# A nanobody against a uracil-DNA glycosylase-like protein

The surface this nanobody covers is made mostly of loops, with acidic side chains set among nonpolar ones and a stretch of helix alongside. It belongs to a uracil-DNA glycosylase-like domain-containing protein from Bacteroidota. Every structure and binding outcome described here comes from prediction, and none has been measured.

Target sequence: MRKIAFDPIVNKDCKVLILGTMPSEESLRKQERYGHKSNQFWRIIFTLFGEELPDSYKEKSDFLIKKNIAIWDVLESCEGKGSLDSSIKNEKPNNFKKFFKEYPQIEHIFFTSKKAEEFYKKYVGFDTKKKFITLPSPSSANARMTLDQKIEQWKILAEIVNSY

Starting nanobody: QVQLVESGGGLVQPGGSLRLSCAASGFPFGLFTMYWVRQPPGKGLEWVSGISGTGSYQIYADSVEGRFTIIRDNDKKMVYLQMTSLKTEDTAVYYCAKGRGAVGVGSYDYEGQGTQVTVSS

Folding the sequences together gives this model.
Amino acid sequence: MRKIAFDPIVNKDCKVLILGTMPSEESLRKQERYGHKSNQFWRIIFTLFGEELPDSYKEKSDFLIKKNIAIWDVLESCEGKGSLDSSIKNEKPNNFKKFFKEYPQIEHIFFTSKKAEEFYKKYVGFDTKKKFITLPSPSSANARMTLDQKIEQWKILAEIVNSY
Amino acid sequence: QVQLVESGGGLVQPGGSLRLSCAASGFPFGLFTMYWVRQPPGKGLEWVSGISGTGSYQIYADSVEGRFTIIRDNDKKMVYLQMTSLKTEDTAVYYCAKGRGAVGVGSYDYEGQGTQVTVSS
């Protein structure tokens, strides 16, 4: 059962890139990034910038672009069962060489999980001119951290975006 | 600005073949999923096929699987739809579409006039 990740949301004004591993099955079914009701990604993002979380996915995704935040995933496709990162196999990465050729102004990359960082290191490798920061997973499966603790760790994203 | 220009449609008998072409410009073509969608007479848009940005994975609607092949050439910024064993039900205006951040229905943009495919005896 092969999964295909979403296309990038990006433009020439974007300053940073957020990378997950691969969309969950629920996100793919909804056609919305971080679409699982228990995932805290959007709540964290809007809290970081002091805005109320809107209901529509279009408003959520437009907000990222407004803040010059690109979003993509490390993998283009893979096979896997459910939403478990540990079940991923036959993975194929996205073409980051071409991506950064097109968007060379993006120099800060934020992983939303340790697994995303691991796959990126394996298939792409870390460019010494870029900064890589792994953030705690926004999934409710990350039950060792409260929402407030996740927000505190994610503040570096907003600090970097606002420094531009 | 995104531009998608479809061509290659025409009138063909049942069982015949056609190859549709789409010339793309105005975006980083090889980073985005591309789709073919169609509009049968008097009906809404229906999704036909998709191909991932690198071309490594293709997906087809059940009604066309085994008969249609989607192909991309990232160097030339072209998408093709090779259609074989055409049926009267395949009669539609065919549009090329660019992915809009998600794969699936309602997750694409189409900008061109489309190309008419008519299958009749």

Residues are numbered sequentially along each chain, without an antibody numbering scheme.

In the starting model, binder P28 and L31 of CDR1 lie against the target's helical region, from K98 to Y103, while binder F32 and T33 meet the loop carrying target D7 and P8. In CDR2, binder S52, T54 and S56 gather around target E76, and binder Y57 rests on target R2 and I4. From CDR3, binder A102 touches target F6 and Q31. Each trial makes a mutation in the template, the best design so far, and is judged against it.

## Trial 1: S56T

The S56T form of the binder is predicted to grip the target less tightly. In the template, the serine hydroxyl hydrogen-bonds to target E76. Threonine keeps a hydroxyl and adds a methyl group that may be hard to accommodate, but the variant cannot be placed reliably on the target, so this remains an inference. S56 stays.

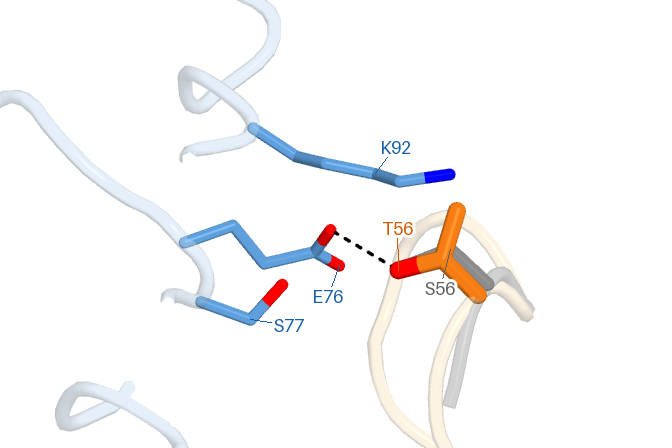
S56T beside target E76, S77 and K92, with the old side chain in gray, the new one in orange and target residues in blue. Here and below, any dashes link polar atoms that lie close in one sampled model; the discussion ignores those that don't recur across predictions.

## Trial 2: G53F

G53F appears, in the prediction, to impair binding. Binder G53 only grazes target E76, and the phenylalanine variant has no dependable bound structure. A large ring in place of a flexible glycine may distort the CDR2 turn that surrounds the glutamate. The template keeps G53.

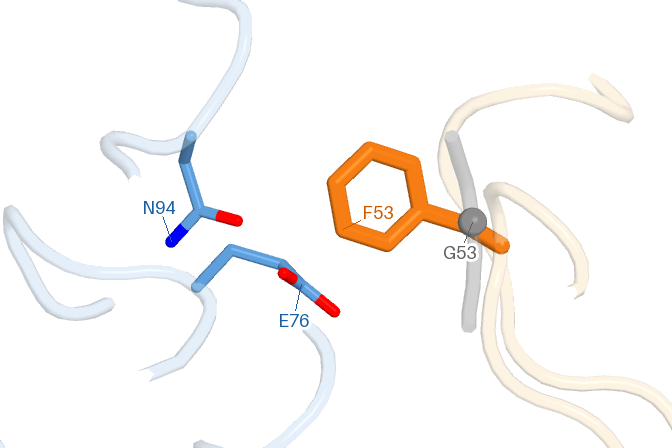
G53F with target E76 and N94.

## Trial 3: S56W

There is reason to expect that S56W makes binding weaker. Tryptophan replaces the hydroxyl that bonds to target E76 with a bulky indole. The modelled complex is too uncertain to show new contacts, though a poor fit in this polar spot is plausible. The mutation is dropped.

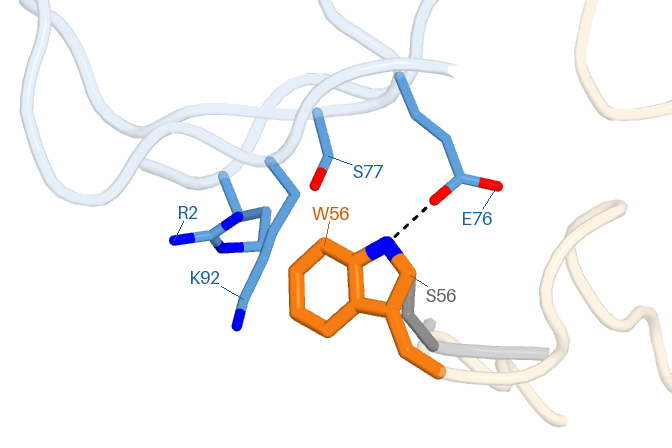
S56W with target R2, E76, S77 and K92.

## Trial 4: S56Q

With S56Q, modelled binding drops. Glutamine could in principle donate a hydrogen bond to target E76 as serine does, but no trustworthy arrangement of the complex emerges. Since branched, aromatic and long polar replacements all fare worse, the position seems to favor a hydroxyl on the smallest possible side chain. S56 is retained.

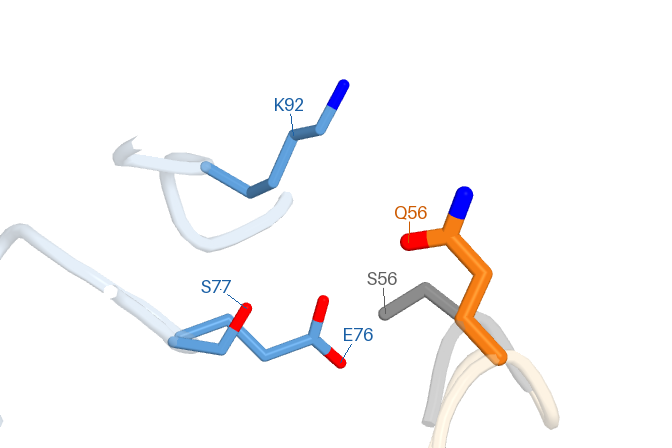
S56Q with target E76, S77 and K92.

## Trial 5: S52T

With S52T, affinity for the target is predicted to increase. Binder S52 simply lies against target E76, whereas threonine also hydrogen-bonds to it and reaches target I4. The added methyl probably supplies the nonpolar contact while helping to orient the hydroxyl toward the carboxylate. S52T enters the template.

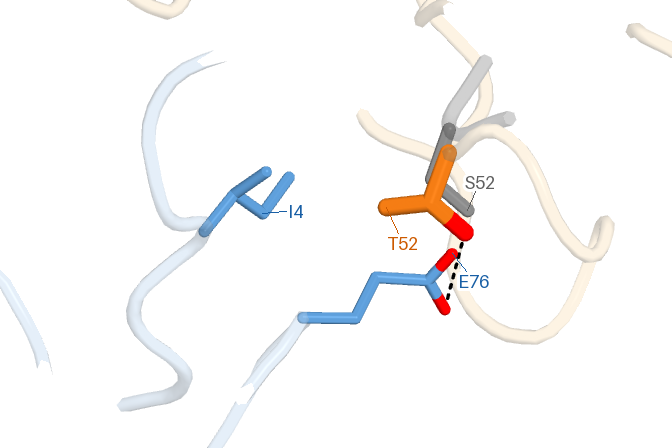
S52T with target I4 and E76.

## Trial 6: A102G

The A102G form is computed to hold the target more tightly. In the current template, the alanine rests against target I9. Glycine trades that contact for main-chain hydrogen bonds to the backbone of target D7 and to target Y57, and neighboring binder V103 gains a backbone bond to D7 as well. Losing the methyl probably lets CDR3 bend or approach so that the backbones can pair. A102G is carried forward.

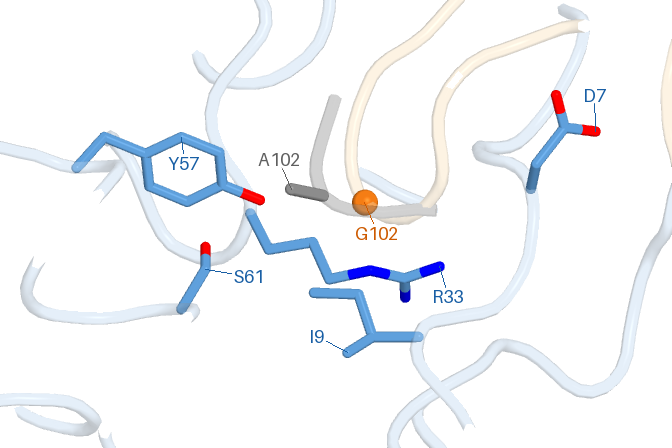
A102G with target D7, I9, R33, Y57 and S61.

## Trial 7: T54S

T54S appears to impair modelled binding. Serine preserves the side-chain and backbone hydrogen bonds to target E76 but gives up threonine's packing against it. Backbone bonds from binder G53 to target E76 and from binder V103 to target D7 also disappear. The methyl may help seat CDR2, with effects that extend to CDR3. T54 stays.

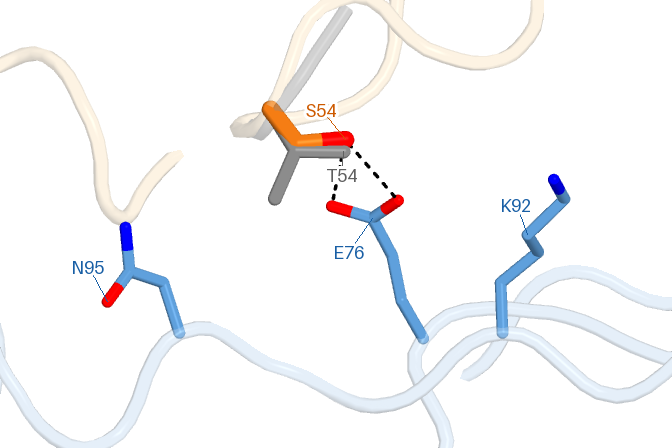
T54S with target E76, K92 and N95.

## Trial 8: G101S

G101S can be expected to make binding stronger. Glycine and serine alike only brush target D7, P8 and I9, so the contacts do not explain the gain. One possibility is that serine restricts the flexibility of CDR3. G101S joins S52T and A102G in the template.

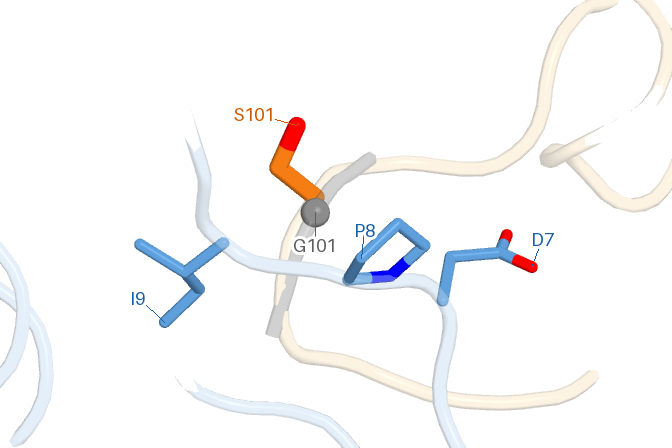
G101S with target D7, P8 and I9.

## Trial 9: F32I

With F32I, predicted binding falls steeply. The phenylalanine ring covers target D7 and P8, while isoleucine reaches only D7. Aromatic faces pair well with proline rings, and losing that pairing is a likely cause. A new hydrogen bond from binder S101 to the backbone of target P8 does not compensate, and F32 is kept.

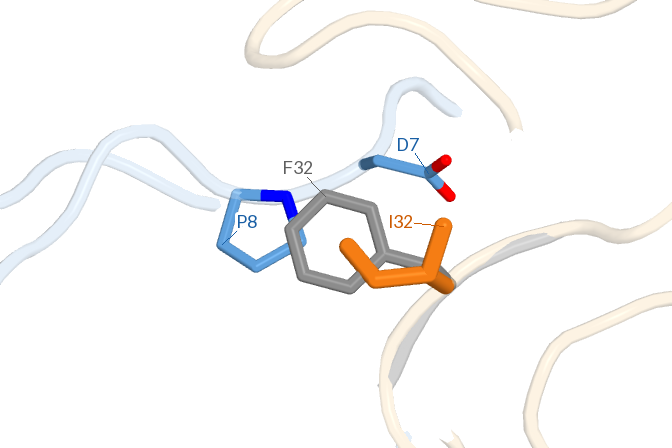
F32I with target D7 and P8.

## Trial 10: T33G

In the event of T33G, affinity is expected to decrease. Binder T33 hydrogen-bonds to target D7 through its backbone and its hydroxyl, and glycine retains only the backbone interaction. A hydroxyl is a good partner for aspartate, so its removal probably accounts for the decline. The template keeps T33.

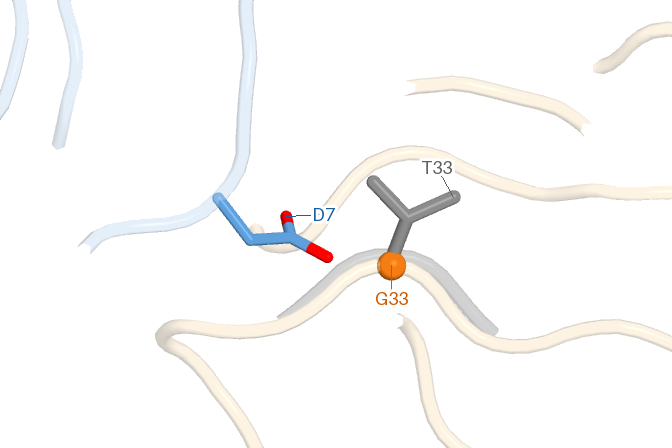
T33G with target D7.

## Trial 11: G104Y

The G104Y form is predicted to grip the target far less tightly. Tyrosine keeps glycine's backbone hydrogen bond to target Q31 and adds packing on target I4 and Q31, while binder S101 gains a bond to the backbone of target P8. However, binder V103 loses its main-chain bond to target D7. The ring may win its contacts by pushing CDR3 out of register with the target loop. G104 stays.

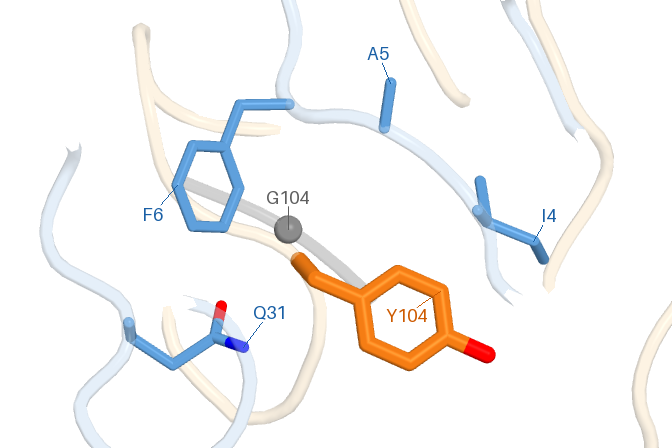
G104Y with target I4, A5, F6 and Q31.

## Trial 12: V103K

V103K appears to improve computed binding. Like valine, lysine pairs its backbone with that of target D7 and lies against target Q31. It also hydrogen-bonds to the Q31 backbone and contacts target Y57.

Other contacts form around it. Binder G102 pairs with the backbone of target P8, the backbone of binder V105 bonds to target Q31, and binder S56 meets target K92. The benefit could come from lysine's reach or from removing valine's branch next to the main chain. V103K is added to the template.

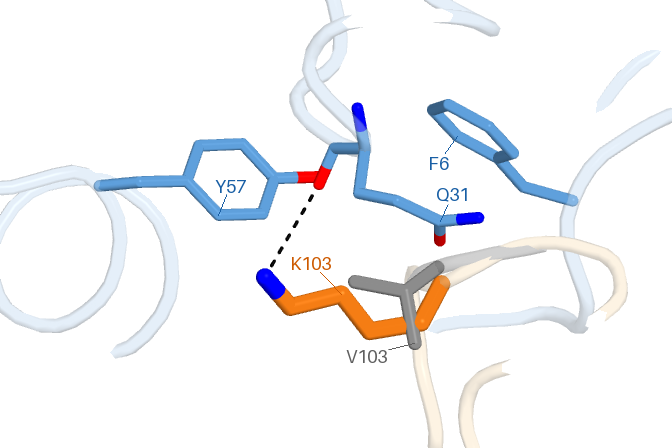
V103K with target F6, Q31 and Y57.

## Trial 13: L31K

There is reason to expect that L31K makes binding much weaker. Binder L31 nestles among target W72, K98 and F99, and the lysine variant finds no reliable placement. Setting a positive charge against aromatic side chains and another lysine probably sacrifices hydrophobic packing and adds repulsion. L31 is retained.

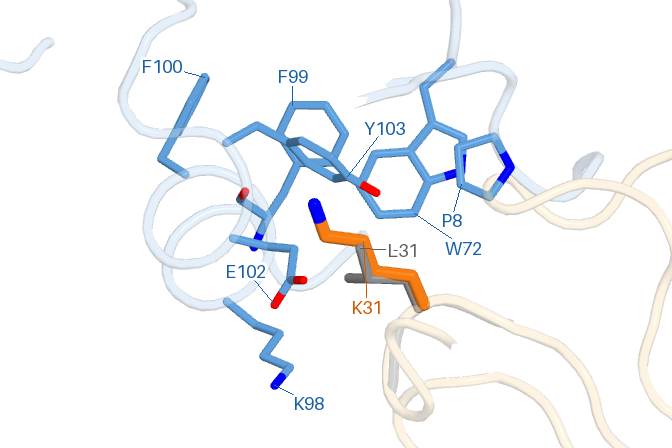
L31K, with the variant laid onto the template's pose, among target residues including W72, K98 and F99.

## Trial 14: K103G

With K103G, modelled binding holds about steady. Glycine keeps the main-chain bond to target D7 but loses lysine's contacts with target Q31 and Y57. Backbone bonds from binder G102 to target Y57 and from binder V105 to target Q31 also go, while binder S101 gains a bond to the backbone of target P8. That so much can be shed suggests lysine's advantage over valine lies largely in the backbone shape it permits. The template keeps K103.

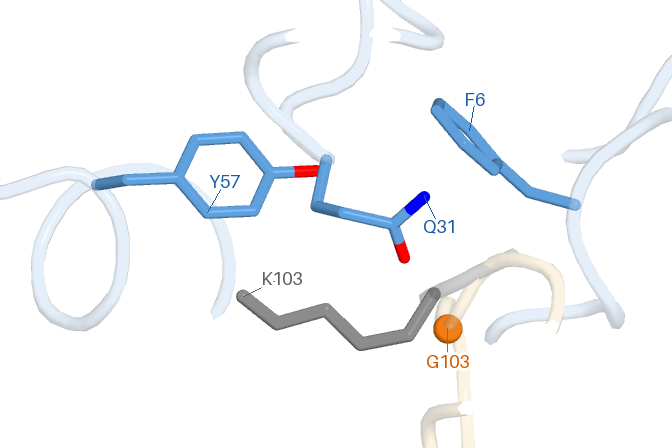
K103G with target F6, Q31 and Y57.

## Trial 15: K103T

With K103T, predicted affinity decreases. Threonine also keeps the backbone bond to target D7 and lacks the contacts with target Q31 and Y57, but here binder G102 loses its pairing with target P8. Threonine and valine both branch at the beta carbon and both rank below lysine, whereas glycine matches it. Such branching may hinder the fit of the CDR3 backbone. K103 stays.

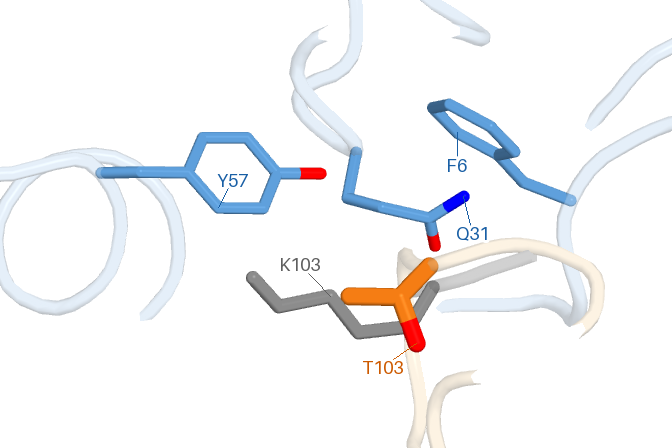
K103T with target F6, Q31 and Y57.

## Trial 16: F32Y

The F32Y form is predicted to grip the target about as tightly as the template. Tyrosine covers target D7 and P8 as phenylalanine does, and binder P28 picks up a contact with target Y103. Set beside F32I, this suggests that the aromatic ring matters and the extra hydroxyl adds little. F32 remains in place.

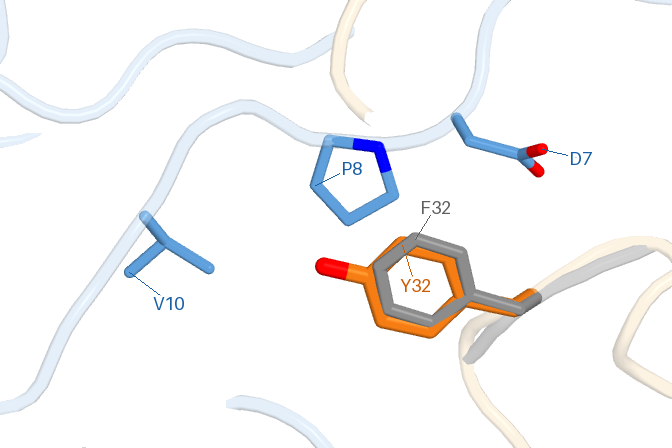
F32Y with target D7, P8 and V10.

## Trial 17: G102T

G102T appears, in the prediction, to impair binding severely. Glycine's main chain bonds to target D7, P8 and Y57, whereas threonine makes only glancing contact with target Q31. Binder K103 also loses its hold on target D7 and Q31. Alanine, too, ranks below glycine here, so a side chain probably obstructs the close approach or the conformation that backbone pairing requires. G102 is kept.

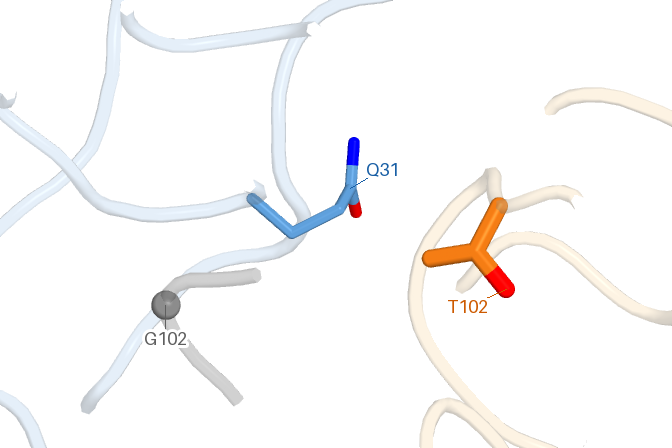
G102T near target Q31, with the template binder laid onto the variant's pose.

## The final design: S52T/G101S/A102G/V103K

The best design of the series carries S52T/G101S/A102G/V103K. It is predicted to bind far better than the starting nanobody, and its interface is modelled with confidence.

Final sequence: QVQLVESGGGLVQPGGSLRLSCAASGFPFGLFTMYWVRQPPGKGLEWVSGITGTGSYQIYADSVEGRFTIIRDNDKKMVYLQMTSLKTEDTAVYYCAKGRSGKGVGSYDYEGQGTQVTVSS

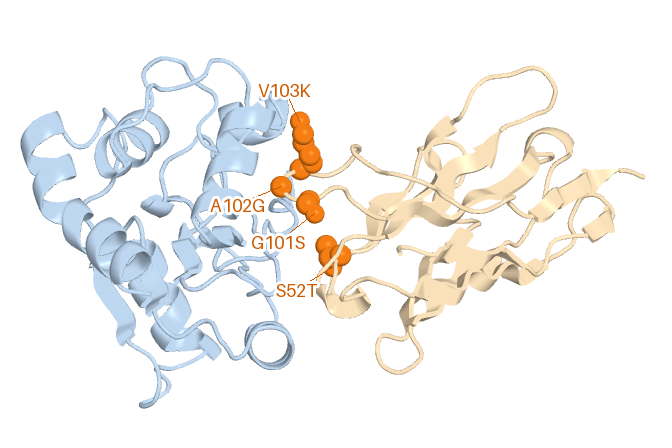
The whole final complex, with the target in pale blue, the binder in pale orange and the side chains changed by S52T/G101S/A102G/V103K as orange spheres.

## What this target wants from a binder

In CDR1, the predictions favor nonpolar packing beside a polar anchor. Leucine at binder position 31 fits against target W72, K98 and F99, an aromatic ring at 32 covers target D7 and P8, and threonine at 33 offers its hydroxyl to D7. A lysine at 31 or an isoleucine at 32 carries a large predicted cost, and removing the side chain at 33 is also unfavorable.

Around target E76, they favor compact hydroxyl residues matched to each site: threonine at binder positions 52 and 54, but serine at 56, with glycine kept at 53. Larger residues at 56 and a bulky ring at 53 are best avoided.

In CDR3, they favor a main chain able to pair with that of target D7 and P8. This means glycine at binder positions 102 and 104, and at 103 a residue without beta branching, such as lysine or glycine. Serine is preferred to glycine at 101, for reasons the contacts leave open. Side chains that disturb this backbone pairing are disfavored, even when they add contacts of their own.